Engineer: What is the starting design, and how does it sit on its target?

Analyst: It is a helical minibinder of 92 residues against the enamine deaminase RidA from Alphaproteobacteria. Every structure and outcome here comes from computation, with nothing measured in a lab.

Target: MERFVQTNVLSKVVRRNDHVWVSGLTANDKTGDVGAQTSDILQQFDEYLAIAGTDRNRLIRVNVWLADIRDFPAMNAAWEAWVPKDNLPARATVEAKLGGQNSLVEMMAEAFV

Starting design: HLTAKDKRDERKFAIILDAFVDNELTPEEQAKALPFLRKLLKNPNLPPRNRKNAQLVLLLSEIRVRRHERAERARRAAGLPPSRSAREAAAQ

The predicted pose of the binder on its target:
């Protein structure tokens, strides 16, 4: 089992055999609206999946948490612009109180290698 | 087998790692961390976990800094104002 960017409390990426988990991500730049924050997170998925030897075409599941569910259309527009049309993952989107200040969206991903 | 200097560098890296993982570093702050990360990786006494983390943080920070610099150049070419992080960095 491989763990990447491991702190005292979590690993940002875990790989076991041909399965990959990416920790819940929030935007690096929290000054933007939910669309910009979503695109920021999706770019981070590209980075973290590559570290584990995979990419967005191999997504299995993505969870989305919104600070305000009314932001779903703007989040979804950014998602549609990024996600591979022929390799859509399973996805769930719900509202939740997020742990980070100014975070409008958080996402967590699983993929295969 | 860490020296006192090595332990101070380890503590500094832990702060950088936590801030990086929590997405609390602006691209300008990530750029300022690059020389320290490169120096840390030259230390043969760096514990393996810290070495692996530093290699990945350095790689990701370089990608993000380079991407940010390209975006700032494009903003200037289009007559747009600098990003908030660039304005804040210039004010320091």
């Amino acid at each position: 089992m491989e763990r990447f960017v491991q702190t005292n409390v979590l690993s940002k990426v875990v790989r076991r055999n041909d399965h990959v988990w990416v920790s819940g991500l929030t935007a690096n730049d929290k000054t933007g609206d939910v669309g910009a924050q979503t695109s920021d997170i999706l770019q981070q998925f590209d980075e973290y999946l590559a570290i584990a030897g995979t990419d967005r075409n191999r997504l299995i599941r993505v969870n989305v948490w919104l600070a305000d569910i009314r932001d779903f259309p703007a989040m979804n527009a950014a998602w549609e612009a990024w996600v591979p049309k022929d390799n859509l993952p399973a996805r769930a989107t719900v509202e939740a109180k997020l742990g980070g200040q100014n975070s409008l969206v958080e996402m967590m991903a699983e993929a295969f290698v | 087998h860490l020296t006192a200097k090595d332990k101070r560098d380890e503590r500094k890296f832990a702060i950088i790692l936590d801030a990086f993982v929590d997405n609390e570093l602006t691209p300008e702050e990530q750029a300022k961390a690059l020389p320290f990360l490169r120096k840390l990786l030259k230390n043969p006494n760096l514990p393996p976990r810290n070495r692996k983390n530093a290699q990945l943080v350095l790689l990701l920070s370089e990608i993000r800094v380079r991407r940010h610099e390209r975006a700032e150049r494009a903003r200037r070419a289009a007559g747009l104002p600098p990003s908030r992080s660039a304005r804040e960095a210039a004010a320091q």

The binder's first helix lies against the target's Thr7 and Lys12, and the following loop reaches the target's Thr26 to Lys30. The third helix runs from the target's N-terminal segment to its helix bearing Glu47, Tyr48 and Ile51. The fourth touches the target's Thr31.

Engineer: What does V21A do in the binder's first helix?

Analyst: It is predicted to bind more tightly and becomes the incumbent. Alanine gives up valine's contact with the target's Thr7 but keeps the packing and backbone hydrogen bond with Lys12. The binder's Phe20 now meets the target's Val5, so the smaller side chain may let the helix settle closer.

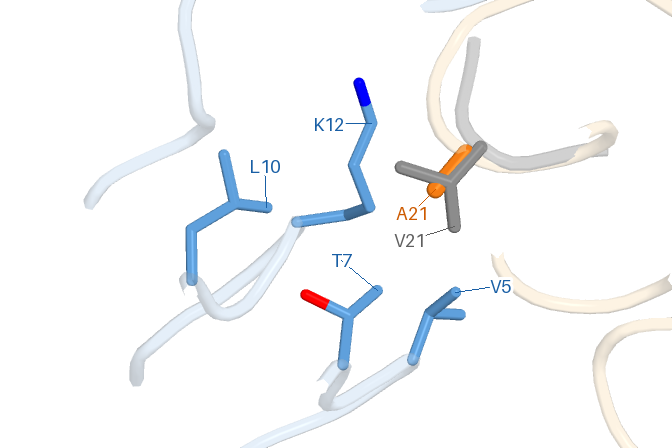
V21A, with the old side chain gray, the new one orange, and the target's Val5, Thr7, Leu10 and Lys12 blue. Each close-up shows one of several predicted models, with close polar atoms joined by dashes; the text counts only contacts that most of the models share.

Engineer: And N23H, in the loop after that helix?

Analyst: This design is predicted to bind more weakly. Asn23 hydrogen-bonds to the target's Gln44 and Thr26 backbone, and through its own backbone to Lys30. Histidine bonds to the target's Lys12 and Thr26 instead, losing Gln44 and Lys30. Its ring probably cannot reproduce the amide's geometry.

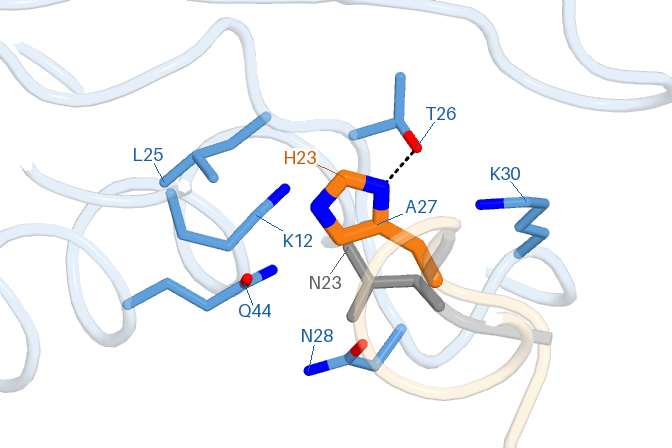
N23H with the target's Lys12, Thr26, Lys30 and Gln44.

Engineer: What about I63A in the third helix?

Analyst: Predicted binding is about the same, so the incumbent stays. Ile63 only grazes the target's Glu47 and alanine makes no lasting contact, which suggests the bulk contributes little.

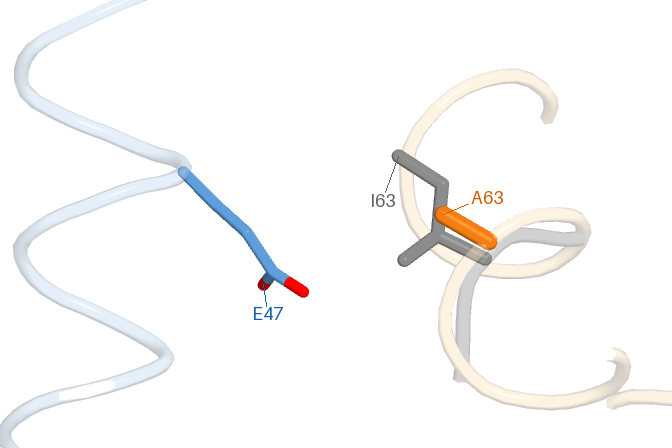
I63A beside the target's Glu47.

Engineer: Suppose N23S comes with L60Y and R67Q in the third helix?

Analyst: The combination is predicted to bind far more weakly, with no reliable placement on the target. It alters the Asn23 network, Leu60's packing against the target's Glu47, Tyr48 and Ile51, and Arg67's salt bridge to Glu47. Their effects cannot be separated.

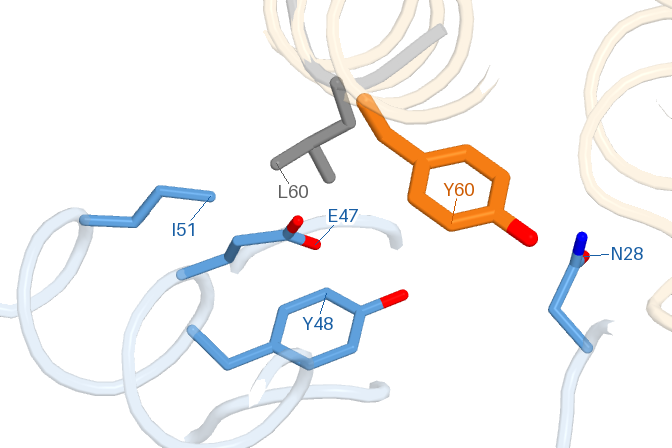
L60Y laid onto the earlier design's pose, near the target's Glu47, Tyr48 and Ile51.

Engineer: How does D18N in the first helix fare with N23H and I63V?

Analyst: Together they are predicted to bind more weakly. Binder positions 18 and 63 only skim the target before and after, while His23 again loses the target's Gln44 and Lys30. Histidine is the likely cause, given its result alone.

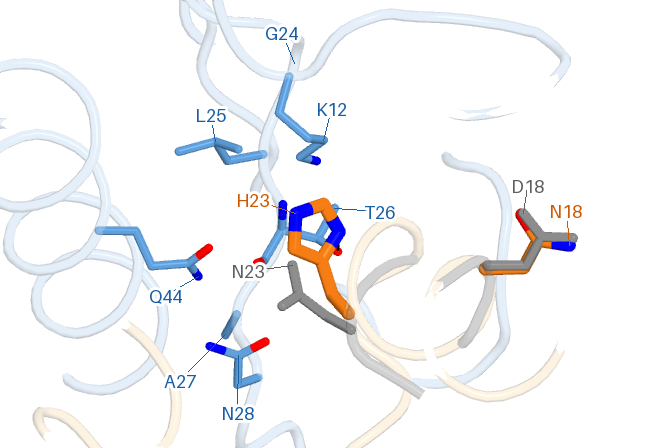
N23H and D18N with the target's Lys12, Thr26 and Gln44.

Engineer: What happens with R64T in the third helix?

Analyst: It is predicted to bind more tightly and takes over as the incumbent. Arginine's salt bridge to the target's Glu47 goes, and threonine hydrogen-bonds to and packs against the target's Asn28. The binder's Pro27 also gains the target's Asn28 and Asp29, though Leu17 leaves the target's Thr7. A short polar side chain seems to let that target loop nestle in.

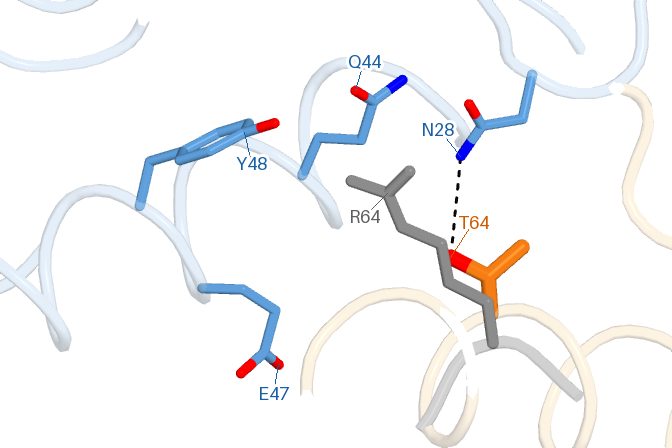
R64T with the target's Asn28, Gln44, Glu47 and Tyr48.

Engineer: And F20K, T26A and R84Y, in the first helix, loop and fourth helix?

Analyst: That design is predicted to bind much more weakly. Lysine loses Phe20's hydrophobic contact with the target's Val5. Tyrosine still rests on the target's Thr31 but lacks arginine's hydrogen bond to its backbone, and binder position 26 remains marginal. No single edit can be blamed.

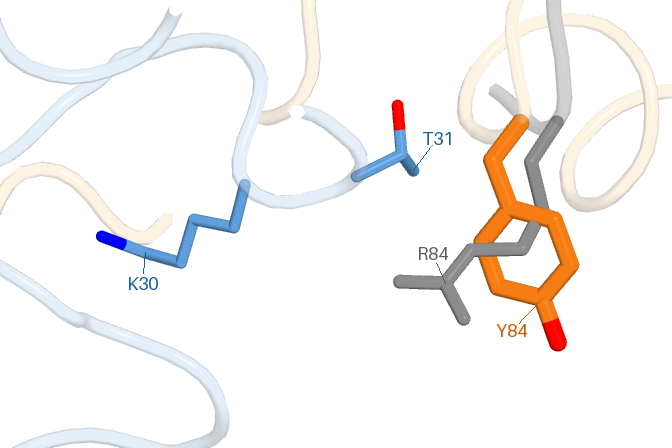
R84Y near the target's Lys30 and Thr31.

Engineer: What does R84L do alone?

Analyst: Predicted binding is essentially unchanged, and the edit is not kept. Leucine retains the packing on the target's Thr31 without the hydrogen bond, so that bond looks dispensable.

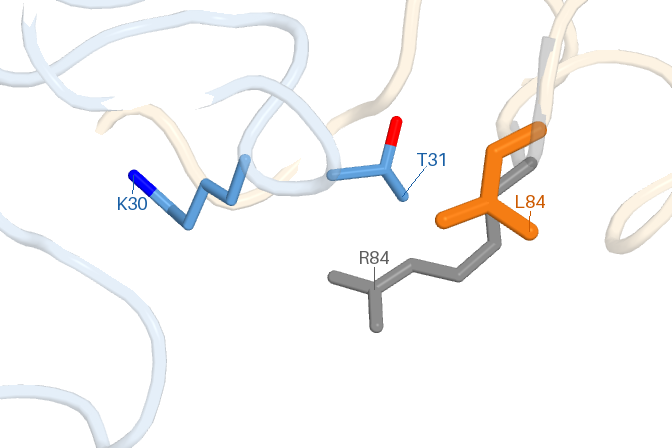
R84L near the target's Lys30 and Thr31.

Engineer: How does N23H behave with Thr64 in place?

Analyst: Here it is predicted to bind far more weakly. The incumbent's Asn23 also hydrogen-bonds to the target's Asn28, and histidine forfeits that along with Gln44 and Lys30. Its bonds to the target's Lys12 and Thr26 apparently do not compensate.

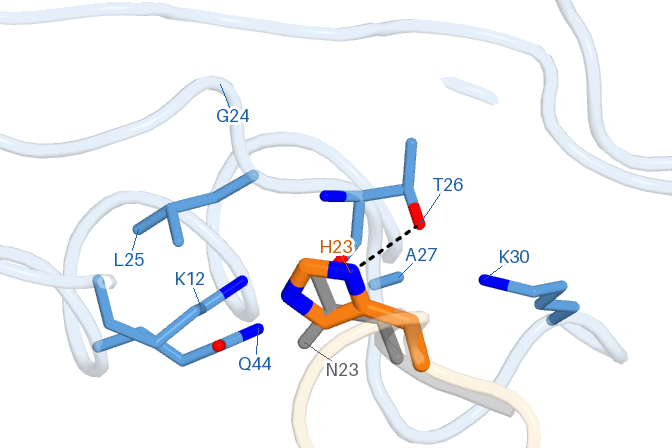
N23H with the target's Lys12, Thr26, Lys30 and Gln44.

Engineer: What about L25E in the loop, plus L56Y and L60Y in the third helix?

Analyst: They are predicted to bind much more weakly, leaving the pose uncertain. The incumbent's Leu56 and Leu60 cover the target's Phe4, Val5, Tyr48 and Ile51. Tyrosines may crowd that patch, but the new charge at binder position 25 could also matter.

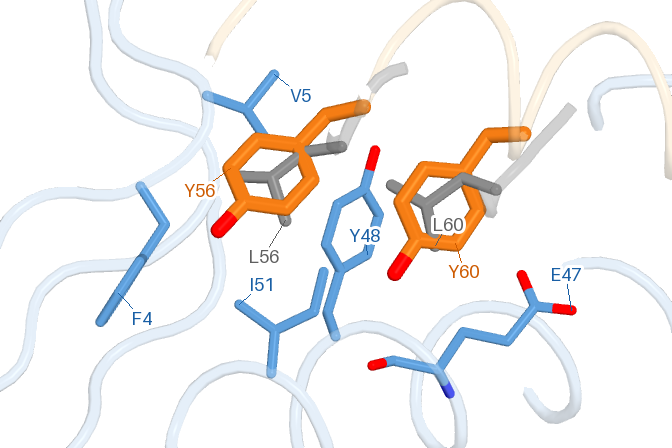
L60Y and L56Y with the target's Phe4, Val5, Tyr48 and Ile51.

Engineer: And L25T by itself?

Analyst: It is predicted to bind far more weakly. Both side chains only brush the target's Asn28, so direct contacts do not explain this. The binder's Gln30 loses its hydrogen bond to Asn28, hinting that leucine supports the local shape of the binder.

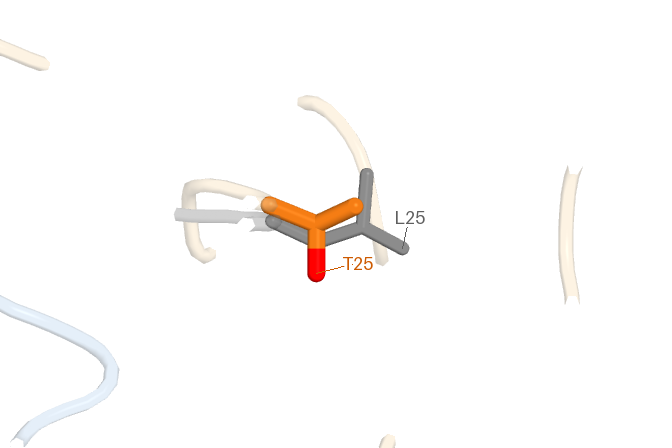
L25T, with no target residue close enough to be drawn.

Engineer: Take P27T and Q30L in the second helix, together with T64E.

Analyst: This set is predicted to bind more weakly. Pro27's packing on the target's Asn28 and Asp29 disappears, as do the hydrogen bonds from Gln30 and Thr64 to Asn28. Glutamate also lands near the target's Asp40, where like charges may repel. Any of these could contribute.

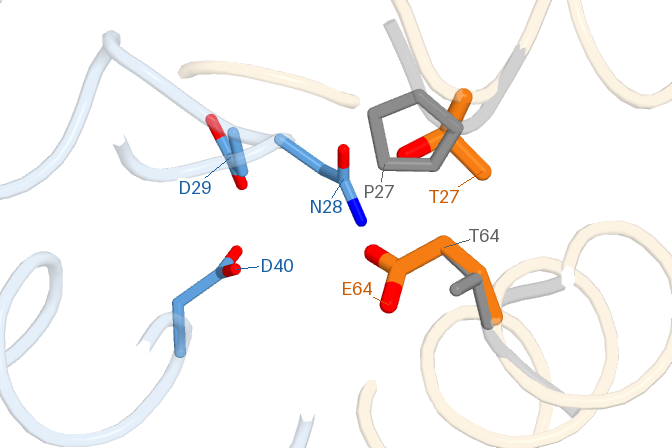
T64E and P27T with the target's Asn28, Asp29 and Asp40.

Engineer: What follows from L60Q and I63K, with E88S in the fourth helix?

Analyst: The design is predicted to bind much more weakly, and no dependable pose emerges. Glu88 was peripheral, whereas Leu60 lay against the target's Tyr48 and Ile51, and Ile63 against Glu47. Putting polar groups there is a plausible cause, though no edit is isolated.

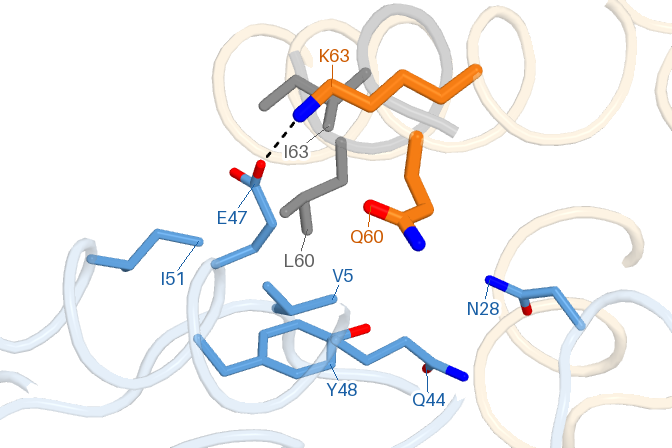
L60Q and I63K with the target's Glu47, Tyr48 and Ile51.

Engineer: How about L56V?

Analyst: Predicted binding holds about level, and the incumbent remains. Valine keeps the target's Val5 but no longer reaches Phe4 or Ile51. A smaller hydrophobic side chain seems adequate here.

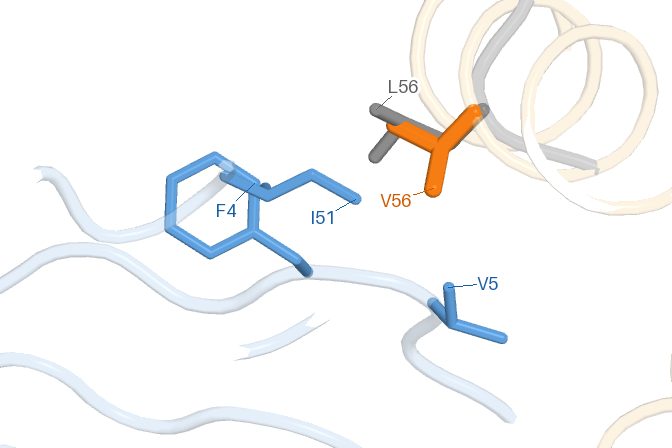
L56V with the target's Phe4, Val5 and Ile51.

Engineer: And L60F?

Analyst: With phenylalanine, the design is predicted to bind more weakly. The ring keeps the target's Tyr48 and Ile51 and adds Glu47, but the binder's Pro27 loses the target's Asn28. Extra bulk here may shift the binder away from that loop.

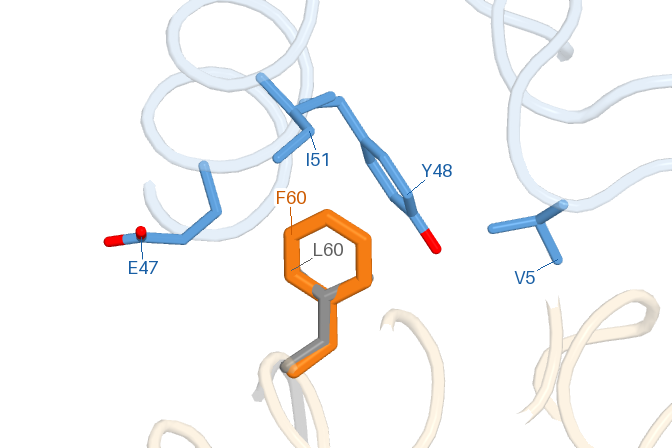
L60F with the target's Val5, Glu47, Tyr48 and Ile51.

Engineer: What does N23W do?

Analyst: It is predicted to bind far more weakly, with no trustworthy pose. Tryptophan is probably too large for the space between the target's Thr26, Asn28 and Gln44, and it lacks the amide that bonded to them.

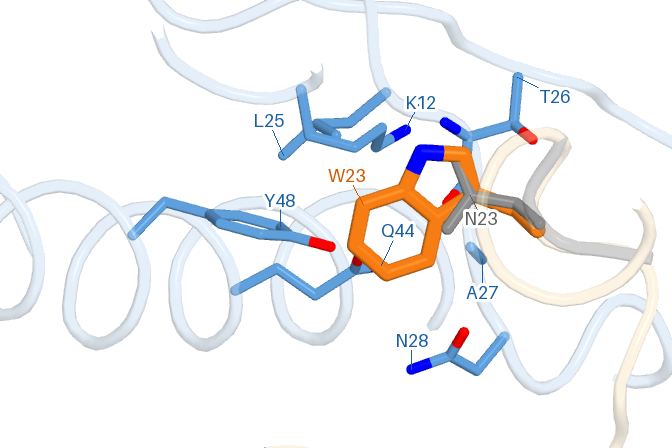
N23W laid onto the earlier design's pose, near the target's Thr26, Asn28 and Gln44.

Engineer: What about I63A with R70A and R87Q, in the third and fourth helices?

Analyst: This design is predicted to bind more tightly and is the new incumbent. Ala63 packs against the target's Glu47 as isoleucine did, and binder positions 70 and 87 make no lasting contact either way. The contacts do not explain the gain. I63A alone was neutral on an earlier incumbent, so no one edit earns the credit.

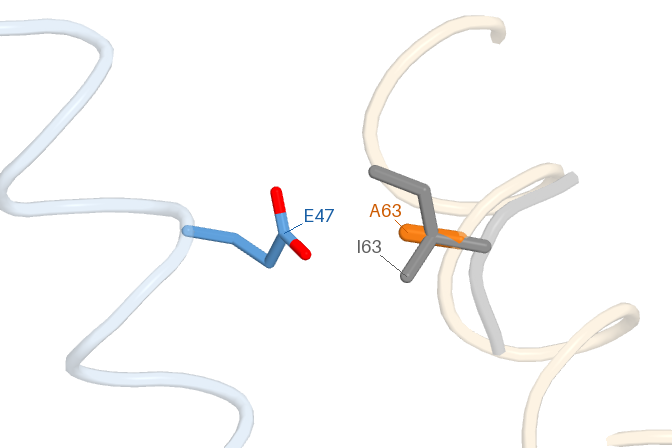
I63A beside the target's Glu47.

Engineer: And N23H on this incumbent?

Analyst: It is again predicted to bind more weakly. Histidine holds the target's Thr26 backbone and reaches Lys12, but drops Asn28, Lys30 and Gln44.

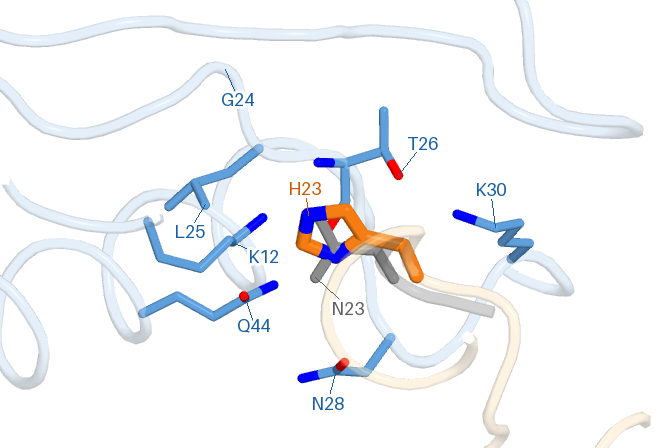
N23H with the target's Lys12, Thr26, Asn28, Lys30 and Gln44.

Engineer: How does N23S do alone?

Analyst: Serine is also predicted to bind more weakly. It keeps the bonds to the target's Thr26 and Lys30 but seems too short for Asn28 and Gln44. The binder's Gln30 loses its bond to Asn28 as well, so simply fitting the space appears insufficient.

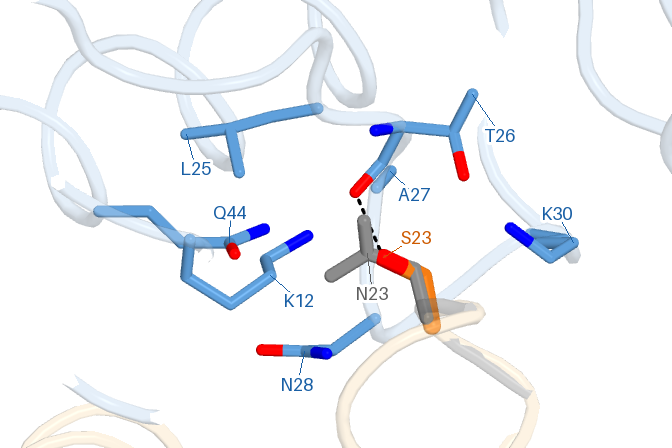
N23S with the target's Thr26, Asn28, Lys30 and Gln44.

Engineer: Which design is best overall?

Analyst: The one carrying V21A, I63A, R64T, R70A and R87Q. It is predicted to bind far more tightly than the start, with a confidently modelled interface.

Final design: HLTAKDKRDERKFAIILDAFADNELTPEEQAKALPFLRKLLKNPNLPPRNRKNAQLVLLLSEATVRRHEAAERARRAAGLPPSRSAQEAAAQ

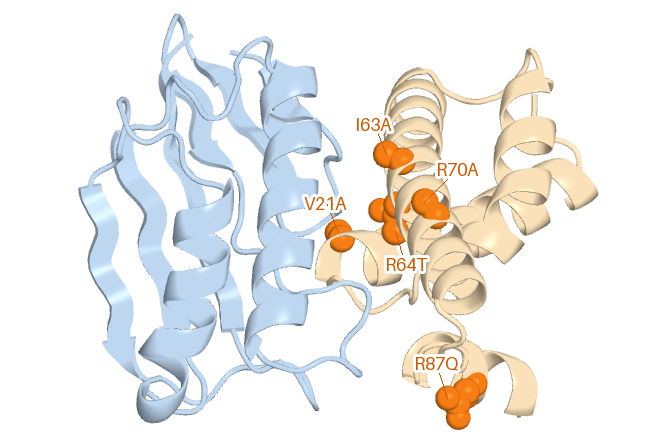
The final complex, with the target pale blue, the binder pale orange, and side chains that differ from the start as orange spheres.

Engineer: So what does this target want from a binder?

Analyst: The predictions favor a close polar fit around the target's Asn28. Binder position 23 wants asparagine, linking the target's Thr26, Asn28, Lys30 and Gln44. A short polar threonine suits position 64, with Pro27 and Gln30 holding the same loop.

Against the target's Val5, Tyr48 and Ile51, they favor moderate hydrophobic bulk: leucine at binder position 60, and leucine or valine at 56. Alanine suits 21 and suffices at 63, while 84 accepts leucine as well as arginine. The best design also keeps Phe20 on the target's Val5 and Arg67 paired with its Glu47, though neither is tested alone.

The predictions discourage histidine, serine or tryptophan at binder position 23, an aromatic ring at 60, and threonine in place of Leu25, despite how little that leucine touches the target. Polar side chains at 60 and a negative charge at 64 also look risky, on evidence from combined edits only.